A binder at this site on the phosphopantetheine-binding protein from Sphingobacterium sp. ML3W had to cover exposed aromatic and aliphatic side chains while satisfying the polar groups scattered among them. All structures here were computed, and every change in binding was a prediction rather than a measurement.

Target sequence: MPDPDEGLLGTGTEYVGARNAVESLLVLIWEEVLGRSGIGIHDNFFDLGGNSLKAMELSLLVRKKIDAKIDLRKLFLHADIESLAAEIDHALWFGKADNVKTDDENKTYISV

Starting design, a 64-residue minibinder with two helices: SRRRRLIRNYLAFSPTAEEDRKEIIRQGREKGYSEKEIEELLEYHLNMLREGAEFVREELKKEN

The two are predicted to dock like this:
């Protein structure tokens, strides 16, 4: 049975730790923004005390530390690190072939 | 449900725009940001609120 402290006081979700580099970075960023520790990849940002101000801070830190931009729509639908990391991985992986880039990960040329 | 979670997430997201604005100004001044930089943060935040409200409105239409 789940530990009441961890299940009830957190999000009511089972703790799952970071499984890759992006998820690890997001855990650190969320801990900084939300002012707490022990954040699992299935925890809901808004259940942990997130709001629009903290979402702004999250977005700025993700851009600064990961060089990725958060899609706010994804945060409302799937407010957890696992979903956000998947979106960021997809953006980083395919951003090089995006219609705003051509063939180089650092190239910012826009090609439509 | 997905609708209920979306509503809960949005309510937590936008408790009051005026209090968030005051806090952005306060933190910006404490961190030494120029008034122009603070204005840019305020505009960024307002755009997030507008986009969030529109997105939630459209998603709720899909679910009835």
């Amino acid at each position: 049975m789940p530990d009441p402290d961890e299940g009830l006081l957190g999000t009511g979700t089972e703790y799952v730790g970071a499984r890759n580099a992006v998820e690890s970075l997001l855990v650190l960023i969320w801990e900084e923004v939300l002012g707490r520790s022990g954040i699992g990849i299935h925890d809901n940002f808004f259940d942990l005390g997130g709001n629009s101000l903290k979402a702004m801070e999250l977005s700025l830190l993700v851009r600064k530390k990961i060089d990725a931009k958060i899609d706010l729509r994804k945060l409302f639908l799937h407010a957890d690190i696992e979903s956000l990391a998947a979106e960021i991985d997809h953006a980083l992986w395919f951003g090089k072939a995006d219609n705003v880039k051509t063939d180089d990960e650092n190239k910012t040329y826009i090609s439509v | 449900s997905r609708r209920r979670r979306l509503i809960r997430n949005y309510l937590a997201f936008s408790p009051t725009a005026e209090e968030d604005r005051k806090e952005i100004i306060r933190q910006g001044r404490e961190k030494g940001y120029s008034e122009k930089e603070i204005e840019e943060l305020l505009e960024y935040h307002l755009n997030m609120l507008r986009e969030g409200a529109e997105f939630v409105r459209e998603e709720l239409k899909k679910e009835n």

The binder's first helix lay against target Phe46, Leu53 and Phe76, and its second reached from target Met56 and Leu60 to Leu77. Each trial mutated the binder, starting from the best design so far, called the parent.

Trial 1 changed leucine 6 to phenylalanine, where the first helix rested on target Phe76. The predicted effect was negative. No reliable pose emerged, though a rigid ring may have fitted beside Phe76 less easily than leucine.

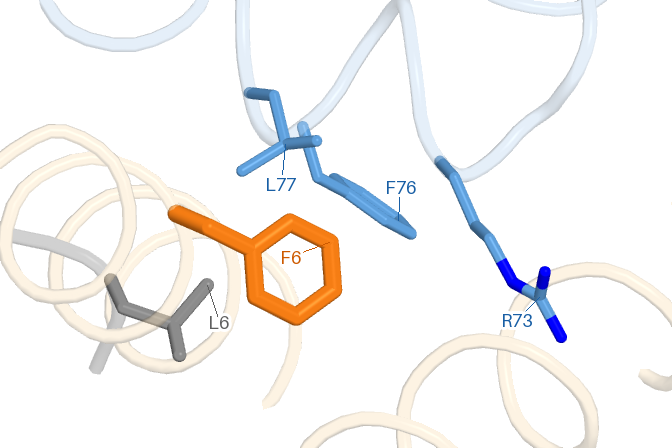
Leucine 6 to phenylalanine, with the old side chain gray, the new one orange, and target Arg73, Phe76 and Leu77 blue. In every panel, a dashed line is a polar contact in that particular model; a bond that most other predictions lack is treated as absent in the text.

Trial 2 combined arginine 2 to glutamine with glutamine 27 to arginine, both in the first helix. Arg2 had no lasting target contact, and Gln27 grazed target Leu53 and Glu57. By the model, the variant was more likely to bind, and it became the parent. Arg27 formed a salt bridge with Glu57 and Gln2 brushed target Leu77, while binder Met48 lost contact with target Leu72. The new charge pair was a plausible cause, but neither mutation was tested alone.

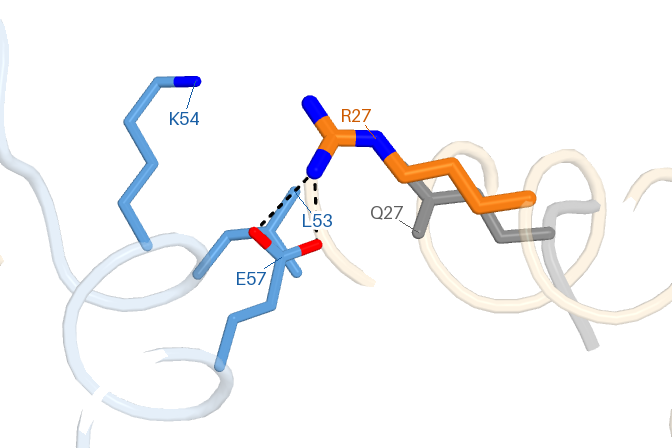
Glutamine 27 to arginine, beside target Leu53, Lys54 and Glu57.

Trial 3 took tyrosine 44 to glutamate in the second helix. The tyrosine had lain against target Met56 and Leu60 and hydrogen-bonded to Ser59. This was expected to hurt badly, and the binder could not be placed with confidence. A carboxylate, costly to strip of water, was probably a poor cover for those nonpolar side chains.

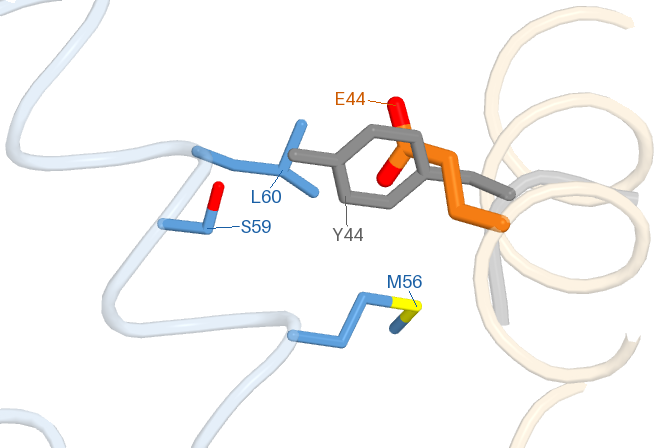
Tyrosine 44 to glutamate, overlaid on the parent's pose, with target Met56, Ser59 and Leu60.

Trial 4 mutated phenylalanine 13 to methionine. This first-helix residue had nestled among target Phe46, Ser52, Ala55, Leu72 and Phe76, its backbone hydrogen-bonding to Ser52. The predicted effect was strongly negative, leaving no dependable pose. Methionine is also hydrophobic, so the hollow seemed to need the ring's bulk and shape as well.

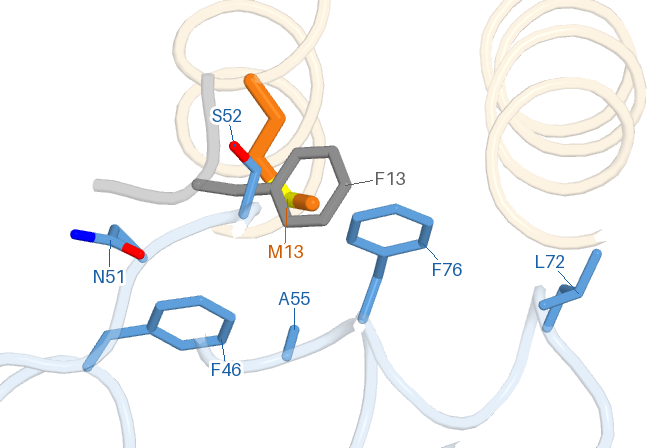
Phenylalanine 13 to methionine, among target Phe46, Ser52, Leu72 and Phe76.

In trial 5, methionine 48 to arginine replaced a second-helix side chain that touched target Ala55 and Met56. Binding became far less likely, by the model, and the pose was uncertain. Burying a charge against that nonpolar surface was the likely cost.

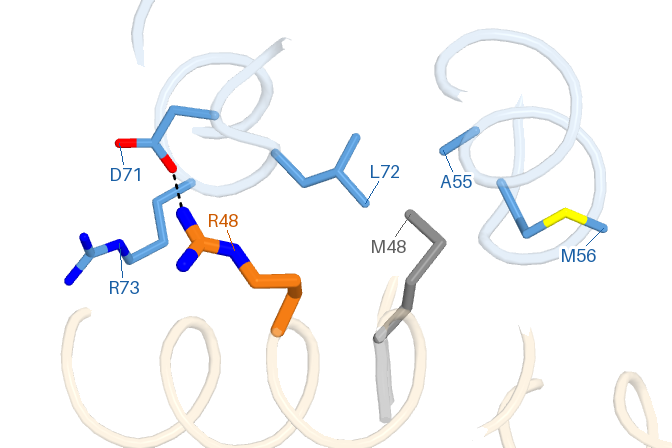
Methionine 48 to arginine, near target Ala55, Met56 and Leu72.

Trial 6 changed asparagine 9 to tyrosine. From the first helix, Asn9 had leaned on target Phe46 and hydrogen-bonded to Asn44 and the backbone of Phe76. The mutation was expected to hurt greatly and gave no trustworthy structure. A large phenol presumably could not reproduce the small amide's bonds.

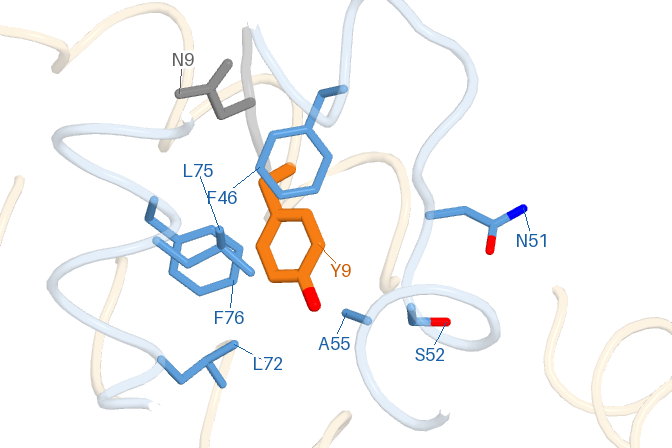
Asparagine 9 to tyrosine, overlaid on the parent's pose, with target Phe46, Leu75 and Phe76.

Trial 7, phenylalanine 55 to tyrosine, added a hydroxyl to a second-helix ring that sat against target Arg73, Phe76 and Leu77. The predicted effect was large and negative. The pose was unresolved, but the hydroxyl may have lacked room or a partner.

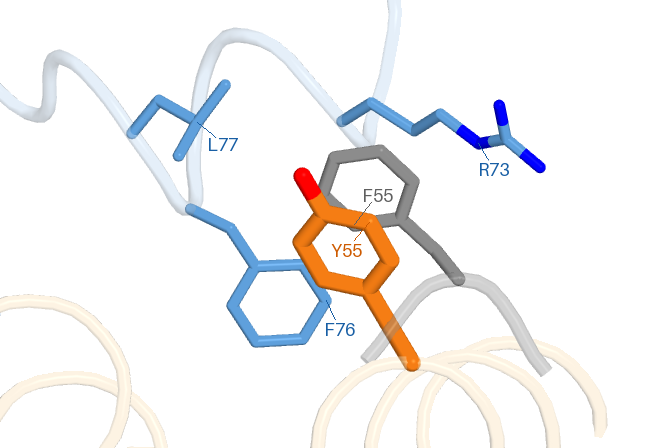
Phenylalanine 55 to tyrosine, beside target Arg73, Phe76 and Leu77.

Trial 8 paired arginine 5 to phenylalanine with tyrosine 44 to serine. In this parent, Arg5 hydrogen-bonded to the backbone of target Leu77, and Tyr44 engaged target Met56, Ser59 and Leu60. The model found the variant much less likely to bind and could not settle its position. Serine was probably too small to replace the ring, although either mutation could have contributed.

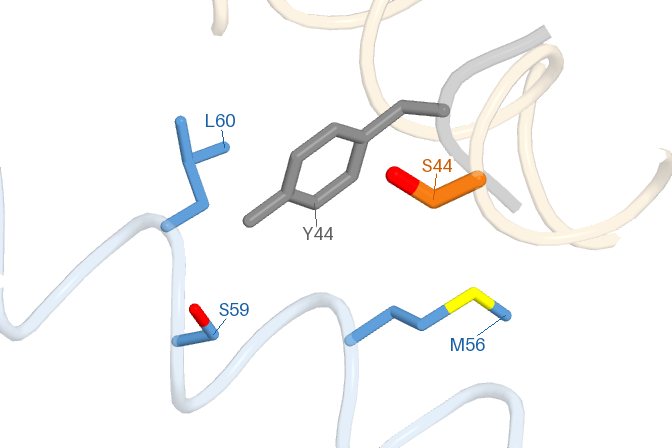
Tyrosine 44 to serine, with target Met56, Ser59 and Leu60.

Trial 9 took asparagine 9 to glutamate, at the link to target Asn44, Phe46 and Phe76. The predicted effect was sharply negative, with no credible pose. Glutamate is longer and cannot donate a hydrogen bond, which, alongside the tyrosine result, suggested that both size and bonding pattern mattered.

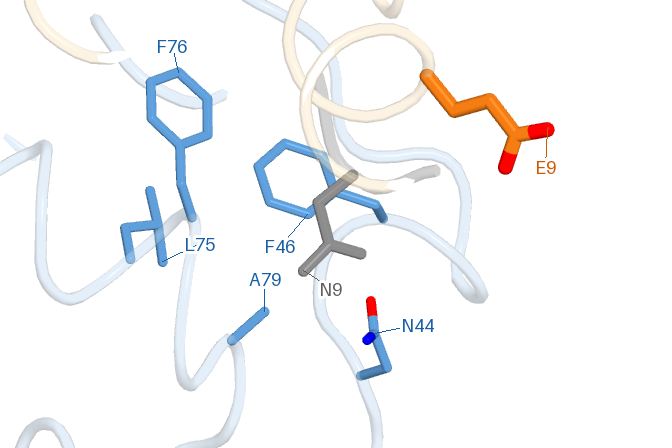
Asparagine 9 to glutamate, overlaid on the parent's pose, with target Asn44, Phe46 and Phe76.

Trial 10 joined glutamine 2 to arginine with tyrosine 44 to glutamate. Gln2 had only skimmed target Leu77, whereas Tyr44 covered target Met56 and Leu60. Together they were expected to hurt severely, and no firm pose was found. The glutamate alone had done comparable damage in trial 3, so little could be inferred about position 2.

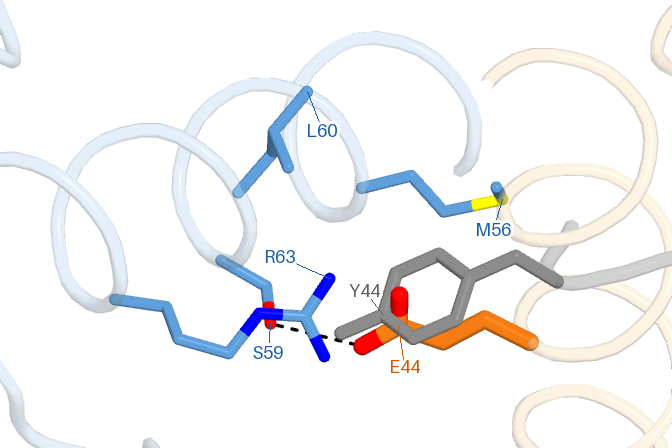
Tyrosine 44 to glutamate, near target Met56, Ser59, Leu60 and Arg63.

Trial 11 changed proline 15 to glutamine, where the first helix touched target Asn51. The predicted effect was strongly positive, and this design became the parent. Gln15 itself made no persistent target contact. However, binder Asp20 gained hydrogen bonds to the backbone of target Ser52 and Leu53 and packed against Leu53, while binder Phe13 lost a backbone hydrogen bond to Ser52. Removing proline may have relaxed the helix, letting the aspartate reach the backbone amides at the start of a target helix.

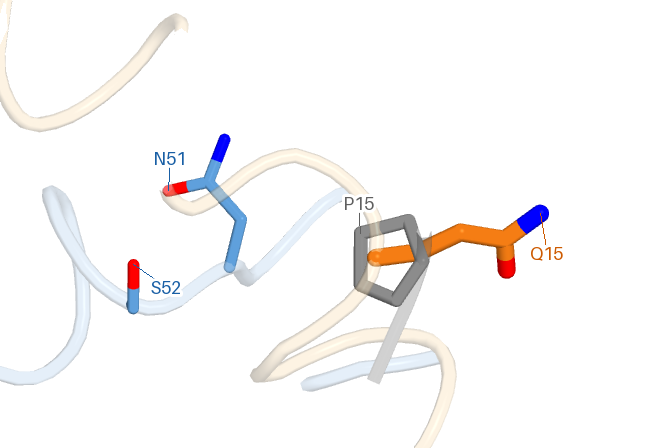
Proline 15 to glutamine, beside target Asn51 and Ser52.

Trial 12 reverted glutamine 2 to arginine and arginine 27 to glutamine. Gln2 had grazed target Leu77, while Arg27 paired with target Glu57 and touched Val112. By the model, this design was less likely to bind. Arg2 still only grazed Leu77, and Gln27 scarcely reached target Leu53 and Glu57. That again pointed toward the salt bridge without isolating it.

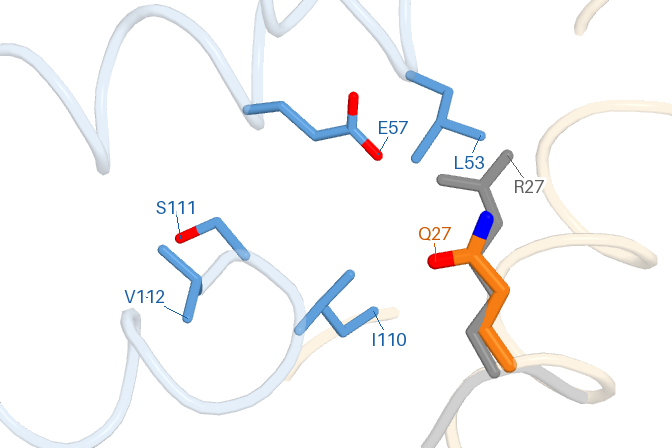
Arginine 27 to glutamine, with target Leu53, Glu57 and Val112.

Trial 13 made two first-helix mutations, arginine 5 to phenylalanine and alanine 12 to isoleucine. Arg5 now just brushed target Leu77, and Ala12 sat on target Phe46. The predicted effect was about neutral, so the parent stayed. Phe5 packed against target Leu77 and His78, and Ile12 kept the Phe46 contact. Among other shifts, binder Phe13 lost target Leu72, and binder Phe55 exchanged Leu77 for Leu72. The added bulk appeared to redistribute packing without improving it.

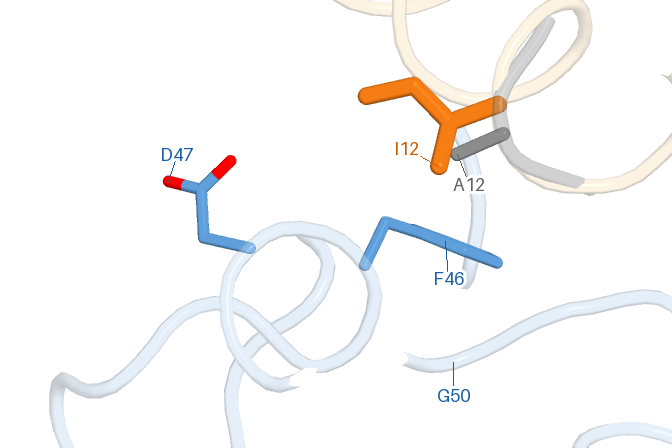
Alanine 12 to isoleucine, near target Phe46, Asp47 and Gly50.

Trial 14 applied asparagine 9 to tyrosine to the newer parent, in which Asn9 still bridged target Asn44 and the Phe76 backbone. It was again expected to hurt greatly and yielded no reliable pose. The mutation at position 15 apparently had not eased the need for this amide.

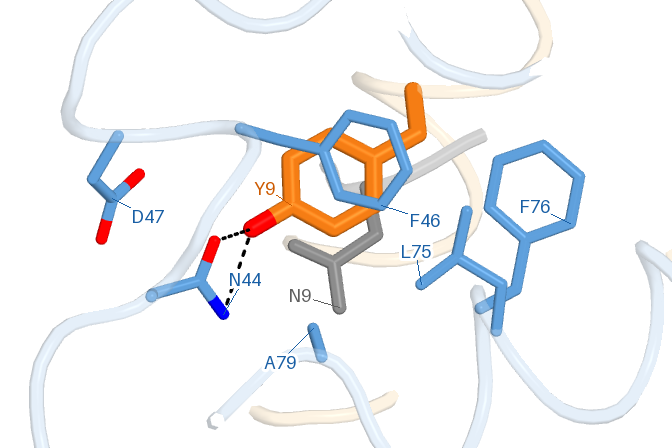
Asparagine 9 to tyrosine, among target Asn44, Phe46 and Phe76.

Trial 15 combined arginine 27 to glutamine with tyrosine 44 to lysine. Arg27 had engaged target Glu57 and Val112, and Tyr44 target Met56, Ser59 and Leu60. The model made binding far less likely. Gln27 kept only glancing contacts, and Lys44 touched Met56 alone. Losing both the salt bridge and the ring's wider coverage probably explained it, in unknown proportions.

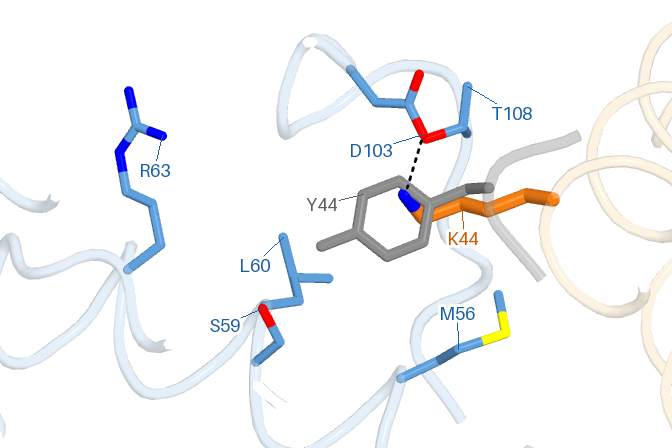
Tyrosine 44 to lysine, with target Met56, Ser59, Leu60 and Arg63.

Trial 16 changed leucine 41 to isoleucine and phenylalanine 55 to tyrosine in the second helix. Leu41 had touched target Ile110, and Phe55 target Arg73, Phe76 and Leu77. The predicted effect was negative. Ile41 retained Ile110, but Tyr55 lost Leu77, and other shifts included binder Tyr44 losing target Leu60. The hydroxyl was again a suspect. The penalty was milder than in trial 7, but both the parent and the accompanying mutation differed.

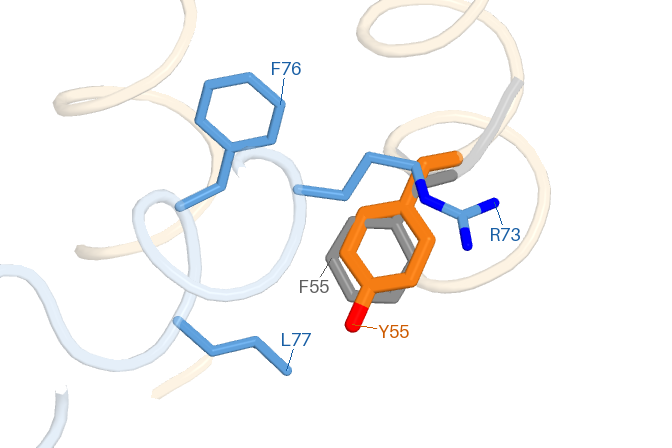
Phenylalanine 55 to tyrosine, with target Arg73, Phe76 and Leu77.

Trial 17 took arginine 27 to tyrosine and, in the binder's loop, tyrosine 33 to glutamate. Arg27 had contacted target Glu57 and Val112, and Tyr33 rested on target Ile110. The pair was expected to hurt. Neither new residue held a target contact, binder Leu41 lost Ile110, and binder Asp20 lost its bond to the backbone of target Ser52. The missing salt bridge, reduced packing around Ile110, or both could have been responsible.

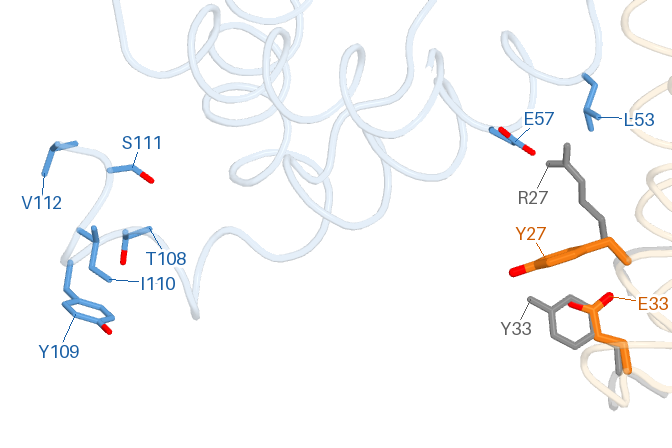
Tyrosine 33 to glutamate and arginine 27 to tyrosine, near target Glu57, Ile110 and Val112.

The best design came from trial 11 and carried arginine 2 to glutamine, proline 15 to glutamine and glutamine 27 to arginine. By the model, it was far more likely to bind than the start, and its interface was predicted with confidence.

Final sequence: SQRRRLIRNYLAFSQTAEEDRKEIIRRGREKGYSEKEIEELLEYHLNMLREGAEFVREELKKEN

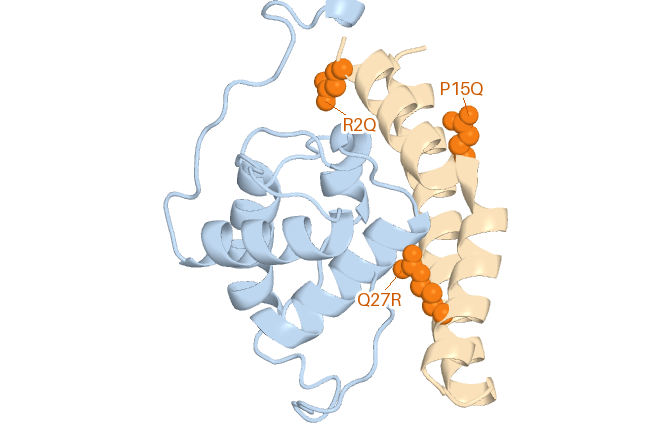
The whole final complex, with the target pale blue, the binder pale orange, and side chains that differ from the start as orange spheres.

The predictions favored a closely fitted hydrophobic center: binder Phe13 between target Phe46 and Phe76, Tyr44 over target Met56 and Leu60, Met48 against target Ala55 and Met56, and Phe55 beside target Phe76 and Leu77. Around it they favored specific polar partners, with a small amide at binder position 9 for target Asn44 and the Phe76 backbone and, on the evidence of paired mutations, arginine at 27 for target Glu57. Glutamine was preferred to proline at 15, perhaps because it let binder Asp20 meet the target backbone. The changes to avoid were charges at binder positions 9, 44 and 48, aromatic rings at 6 and 9, methionine at 13 and a hydroxyl at 55. Extra hydrophobic bulk at 5 and 12 together brought no predicted gain.